Nanobody mutations against a UPF0033 domain-containing protein

The target, a UPF0033 domain-containing protein: MTATGDPFPQPAKTLDCVGLYCPEPVFRTREEITSVPVGQILEVLADDPASESDIKSWAKHAGHELISIEKVKGGFRFLIRRLV

The starting nanobody, numbered sequentially along its chain: EVQLVESGGGLVQPGRSLTLSCAASGFTSTDVWSGWYRQAPGKQRELVAAILVDWTFYADSVKGRFTISRDNAKNSIYLQMNSLRPEDTALYYCAREKYYSLSERKTYWGQGTQVTVSS

This is the structural model for those sequences.
Amino acid sequence: MTATGDPFPQPAKTLDCVGLYCPEPVFRTREEITSVPVGQILEVLADDPASESDIKSWAKHAGHELISIEKVKGGFRFLIRRLV
Amino acid sequence: EVQLVESGGGLVQPGRSLTLSCAASGFTSTDVWSGWYRQAPGKQRELVAAILVDWTFYADSVKGRFTISRDNAKNSIYLQMNSLRPEDTALYYCAREKYYSLSERKTYWGQGTQVTVSS
């Protein structure tokens, strides 16, 4: 059990971009990742279809690691590890 | 219909090795947290190791001795346990997340496999 009682480690931060359209999800992701310690994970939630490619491309060019994109009911769940 | 089945437990002498396996069924995606918990009699269940894609986490008591890995083709995770000590004696549980929506996730647990380390 983690310190919060969750079975597994939690992301350092979760950014909710549900209901936002391109380019707002990627813009907010770029802003929010600066508050995540290097080596830790930012979770981003979004439902705009353009966000998948936008966030993937941004993470690569910014030098971060896109760990996963999970398509679930209601949208996309991104896990991004800050590298720099 | 979600199922997790652990195997590989047993009785071993201190300093020896075991490999635990956990086979999953009923999961549609592979990029979720999964891992191993253990519980000794009279103690609280504790997280031993977890994996999310390539991101791994280990309890301090097992760092350098235990290694978690996964095989997506077999929908399985493994725990390689080296240099086993009597304090590693416990019932080891496999656990895995399943996401139903952006706001709904659930953790599923196996039945456990016993590891006993004694002379």

All structures and binding effects here were predicted by computation, and none was measured in a laboratory.

1. The first round made S29D in CDR1, where the binder's Ser29 hydrogen-bonded to the target's Glu70. Modeling suggested that the binder retained about the same affinity. Asp29 only grazed Glu70, and the binder's Arg105 lost its salt bridge to target Asp6, so neither interaction seemed essential here. The starting design stayed the parent, meaning the best design so far.

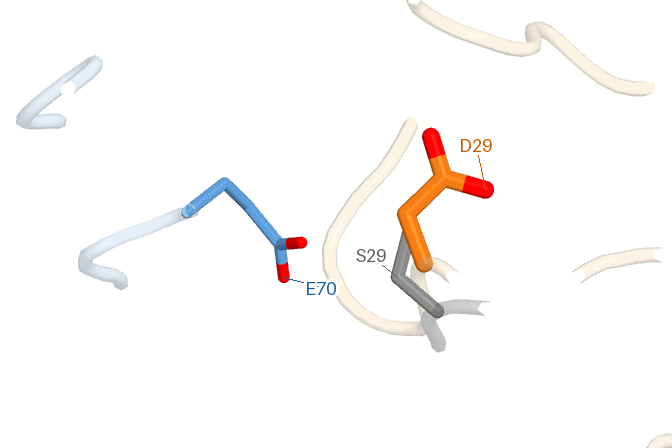
S29D beside target Glu70, with the old side chain gray, the new one orange and the target blue. Here and below, any dashes link polar atoms that lie close in one sampled model; some don't hold up in repeat predictions, and the text doesn't count them.

2. E97D shortened a CDR3 residue that rested against the target's Phe8. The target was predicted to be engaged about as well as by the parent, which was kept. Asp97 still reached Phe8, suggesting that either acid could serve, although binder Arg105 lost its hydrogen bond to target Gln10.

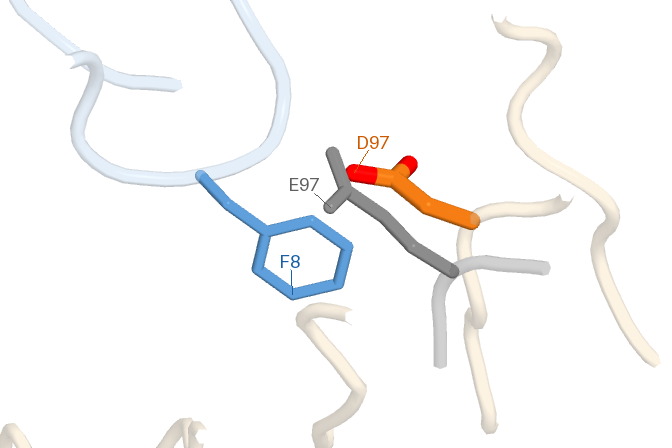
E97D beside target Phe8.

3. D31S in CDR1 came with D54S in CDR2. Asp31 had lain against target Ser68 and close to Glu70, while Asp54 sat near target Glu65. The modeled complex was tighter than the parent's, and both mutations were carried forward. Ser31 made a backbone hydrogen bond to target Arg77, and Ser54 hydrogen-bonded to Glu65. Relief of repulsion between acids was the likely reason, though this round could not divide the credit.

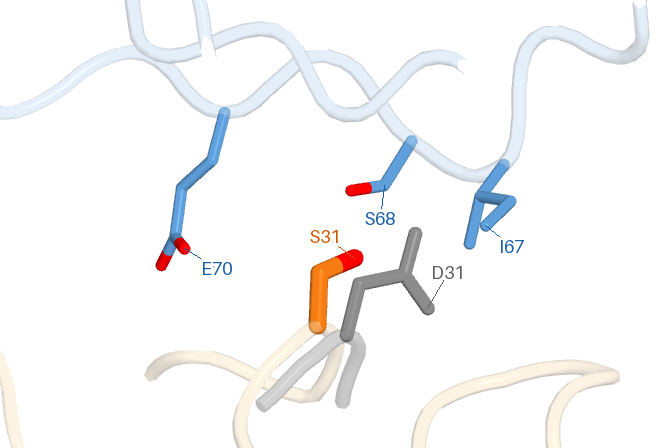
D31S with target Ile67, Ser68 and Glu70.

4. L102Q replaced a CDR3 leucine that nestled against target Leu45, Val72 and Gly74 through Arg77, with a backbone hydrogen bond to Lys73. The binder was predicted to gain affinity, and this variant became the parent. Gln102 only brushed target Asp16 and Leu45, which did not explain the gain. Elsewhere, binder Thr30 gained hydrogen bonds to target Glu70, as did Ser31 to target Ser68, while the Ser54 bond and some framework packing were lost. A better-seated CDR1 may have outweighed the losses.

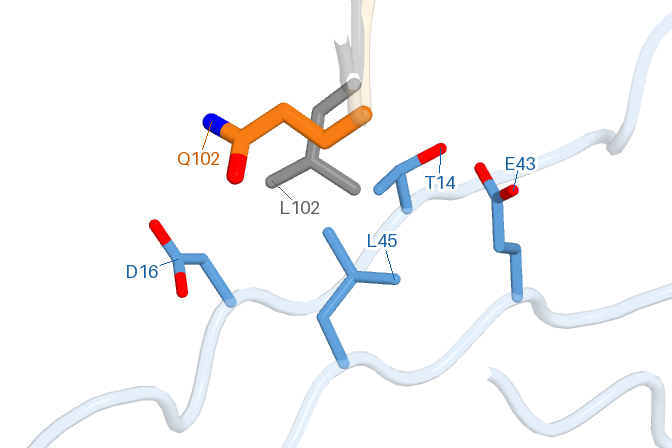
L102Q, with the old binder laid onto the new pose, near target Thr14, Asp16, Glu43 and Leu45.

5. S31N altered a serine that now hydrogen-bonded to target Ser68 and Glu70 and had backbone bonds to Glu70 and Arg77. With it in place, predicted engagement was far worse than the parent's. Asn31 merely leaned on Ser68, binder Thr30 lost its bonds to Glu70, and binder Arg105 lost a salt bridge to target Glu43. The larger amide probably disturbed a close-fitting network, and new contacts from CDR3 did not compensate.

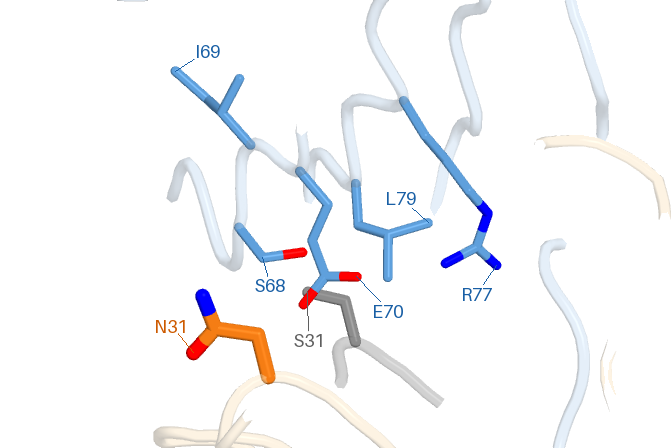
S31N among target Ser68, Ile69, Glu70, Arg77 and Leu79.

6. S31D returned that same hydrogen-bonding serine to its starting aspartate. The complex was computed to be far weaker than the parent's. Asp31 kept the bonds to target Ser68 and Arg77 but lost those to Glu70, placing its negative charge beside that acid. This isolated position 31 as important. Since neutral asparagine also fared badly, size probably mattered alongside charge.

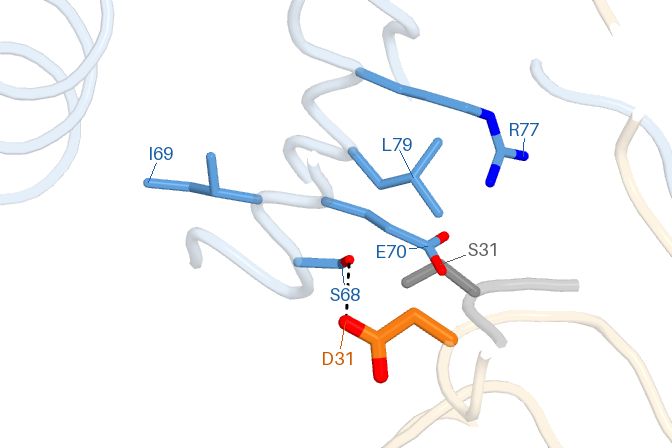
S31D among target Ser68, Ile69, Glu70, Arg77 and Leu79.

7. S34A removed the hydroxyl from a CDR1 residue in only glancing contact with target Phe8. Modeling suggested a large loss of affinity relative to the parent and gave no reliable bound structure. So slight a contact did not explain the result, although the hydroxyl might have helped hold the binder's own loop in shape.

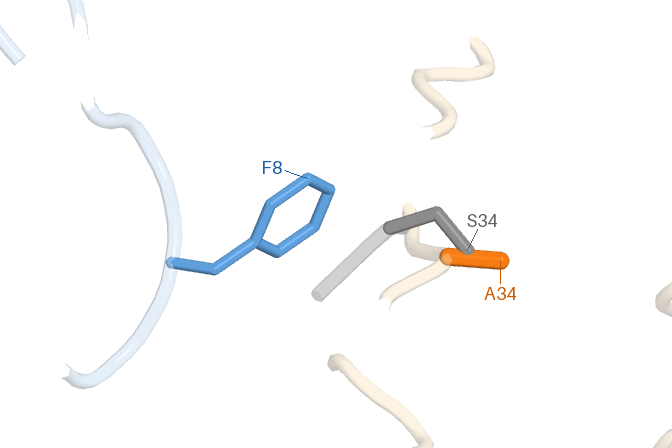
S34A beside target Phe8.

8. W33L and V53F were made together. Trp33 in CDR1 had covered target Phe8 and Pro9 and hydrogen-bonded to the Pro9 backbone, while Val53 in CDR2 touched target Ile67. Predicted engagement was far poorer than the parent's, and the binder could not be placed with confidence. Leucine lacks tryptophan's broad ring and hydrogen-bond donor, and phenylalanine may have crowded Ile67, so either could have been responsible.

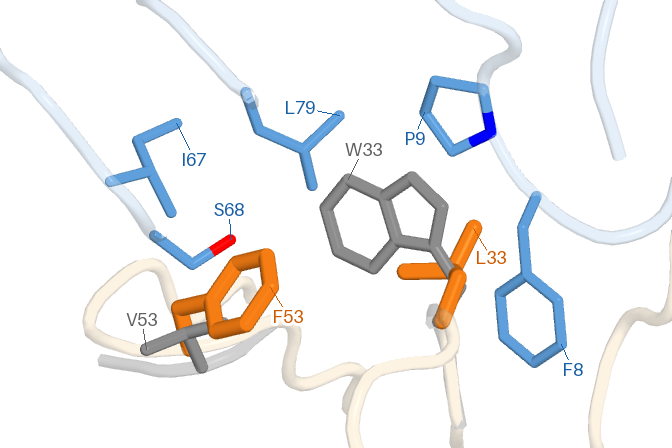
W33L and V53F laid onto the parent's pose, with target Phe8, Pro9, Ile67, Ser68 and Leu79.

9. S34T was paired with L52P. Ser34 had skimmed target Phe8, and Leu52 in CDR2 had packed against target Leu79. The variant was predicted to bind far less tightly than the parent, with no dependable geometry. Proline could have distorted CDR2 and removed hydrophobic contact, but position 34 had already proved sensitive, leaving the cause unresolved.

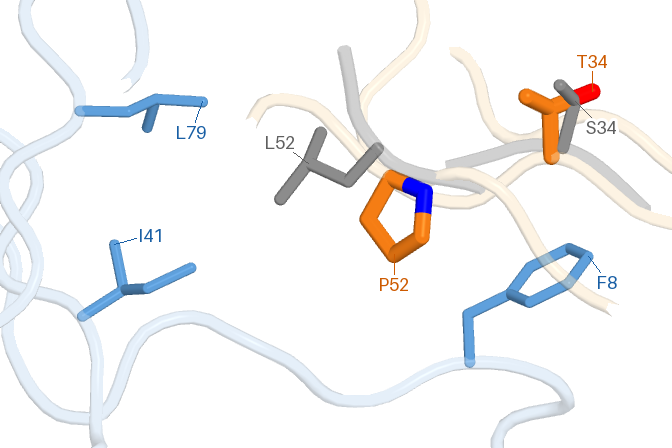
S34T and L52P laid onto the parent's pose, with target Phe8, Ile41 and Leu79.

10. S29R put a long, positive side chain in place of the serine bonded to target Glu70. Computed affinity fell far below the parent's, and no trustworthy pose emerged. An opposite charge nearby did not guarantee a useful salt bridge. Given that aspartate had been tolerated in the starting design, arginine was perhaps too large.

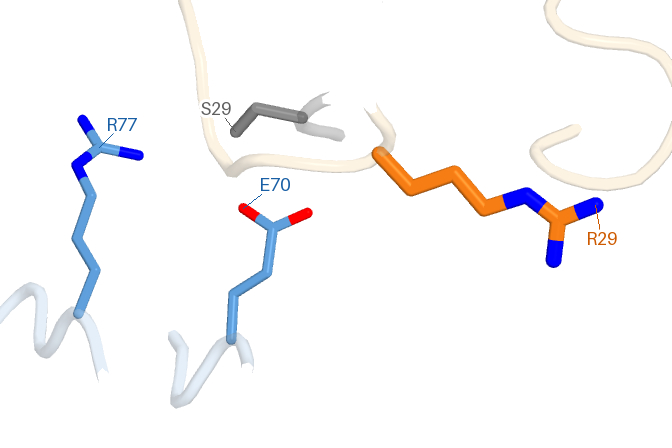
S29R laid onto the parent's pose, with target Glu70 and Arg77.

11. W55V shrank a CDR2 residue that had lain across target Ile41 and Arg81. With it in place, the target was predicted to be engaged far better than by the parent, and the mutation was carried forward. Val55 packed against target Ile67 instead, and binder Ser54 regained its hydrogen bond to target Glu65. A compact hydrophobic side chain probably let CDR2 settle more comfortably against that strand.

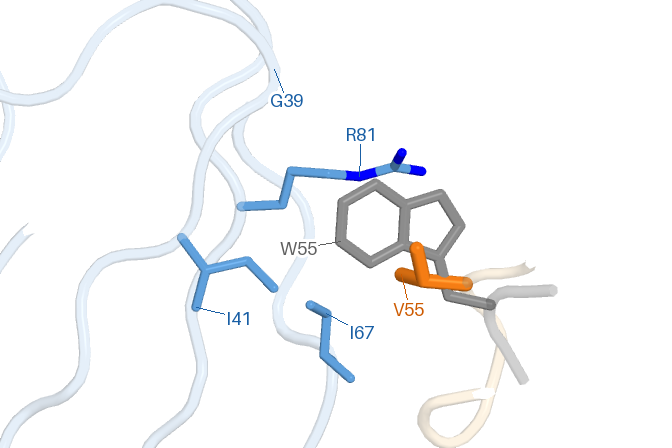
W55V with target Gly39, Ile41, Ile67 and Arg81.

12. G35R in CDR1 accompanied S103I in CDR3. Gly35 had made marginal contact with target Phe8, and Ser103 had hydrogen-bonded to target Glu43. The modeled complex was far weaker than the new parent's, and its arrangement was uncertain. Arginine may have found no room near Phe8, while an isoleucine side chain cannot hydrogen-bond to Glu43. Neither mutation was tested alone.

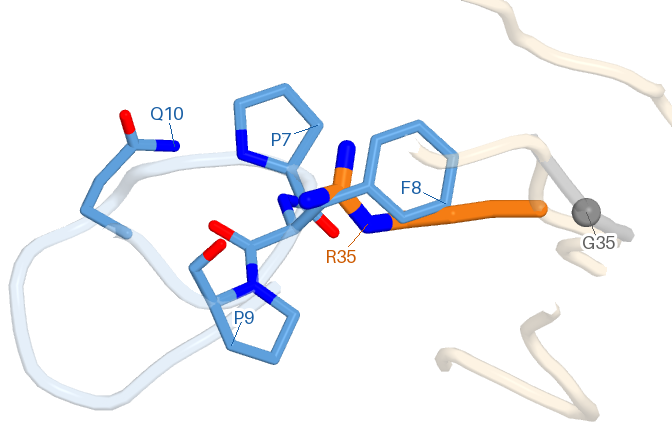
G35R laid onto the parent's pose, with target Pro7, Phe8, Pro9 and Gln10.

13. S103T and R105Y changed CDR3 residues that held target Glu43 through a hydrogen bond and a salt bridge, respectively. Arg105 also touched target Pro11 and sat near the like-charged Arg77. Modeling suggested that the binder lost affinity relative to the parent. Thr103 scarcely reached target Leu45, Tyr105 hydrogen-bonded to target Gln10, and binder Ser29 lost its bond to Glu70. Letting go of Glu43 plausibly contributed, despite new contacts from binder Ser101 and Gln102.

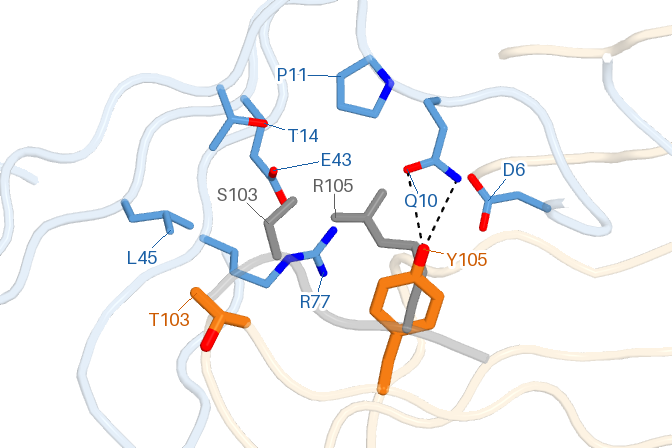
S103T and R105Y with target Asp6, Gln10, Pro11, Thr14, Glu43, Leu45 and Arg77.

14. S29Y and W33I replaced the serine bonded to target Glu70 and the tryptophan over target Phe8 and Pro9. The target was expected to be engaged far worse than by the parent, and no convincing binding mode was found. Added bulk at position 29, loss of the ring at position 33, or both could have accounted for this.

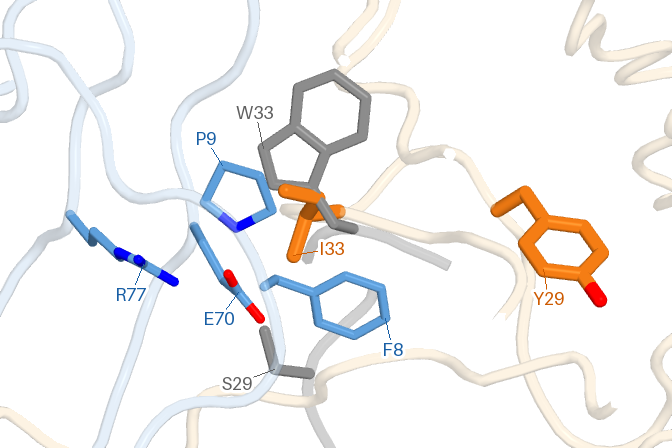
S29Y and W33I with target Phe8, Pro9, Glu70 and Arg77.

15. S29F exchanged only the serine bonded to target Glu70, leaving Trp33 intact. The complex was predicted to be far less tight than the parent's. Phe29 lay against target Glu70 and Val72, but the hydrogen bond was gone. Because Asp29 had lost that bond with little effect, bulk was the likelier problem, in keeping with the arginine and tyrosine variants.

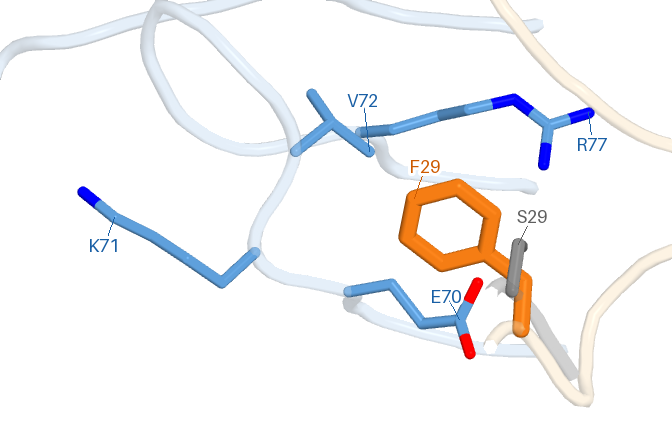
S29F with target Glu70, Lys71, Val72 and Arg77.

16. E97K reversed the charge of a CDR3 glutamate that rested on target Phe8 and now also hydrogen-bonded to Gln10. Modeling suggested that affinity dropped far below the parent's, with no reliable structure to inspect. As aspartate had been tolerated earlier, this position probably depended more on an acidic group than on its exact reach.

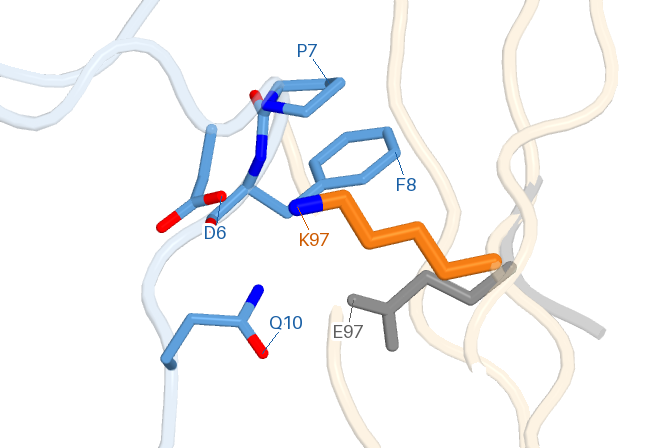
E97K laid onto the parent's pose, with target Asp6, Pro7, Phe8 and Gln10.

The best design overall came from round 11, carried D31S, D54S, W55V and L102Q, and was predicted to bind far better than the start, with a confidently modeled interface.

Its sequence: EVQLVESGGGLVQPGRSLTLSCAASGFTSTSVWSGWYRQAPGKQRELVAAILVSVTFYADSVKGRFTISRDNAKNSIYLQMNSLRPEDTALYYCAREKYYSQSERKTYWGQGTQVTVSS

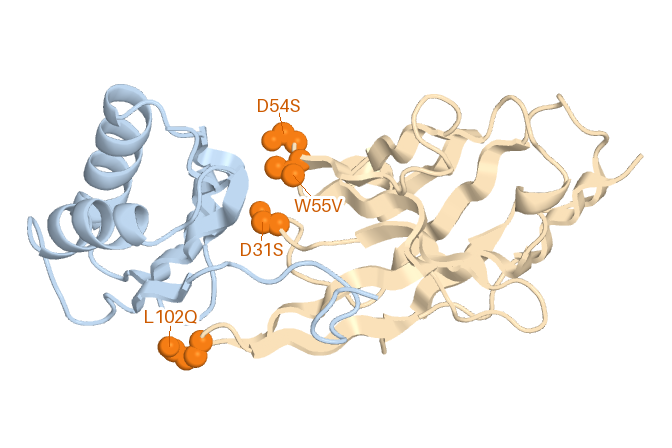
The whole final complex, with the target pale blue, the binder pale orange and side chains that differ from the start as orange spheres.

Against this target, the predictions favored small, neutral hydrogen-bonding residues facing its acids: binder Ser29, Thr30 and Ser31 at Glu70, Ser54 at Glu65, and Ser103 at Glu43, which also paired with binder Arg105. They favored aliphatic CDR2 side chains, with Leu52 on target Leu79 and Val53 and Val55 on Ile67, and glutamine over leucine at binder position 102.

The target's loop from Pro7 to Gln10 was held by the binder's aromatic Trp33, Tyr37 and Trp109, its small Ala50, Ala95 and Thr107, and an acid at 97, while binder Tyr99 covered target Val72 and Arg77. Most of those positions were never varied alone.

The predictions argued against bulk at binder position 29, asparagine or aspartate at 31, alanine at 34, tryptophan at 55 and lysine at 97. They also favored keeping Trp33, Gly35, Leu52, Val53, Ser103 and Arg105, though that evidence came only from paired mutations.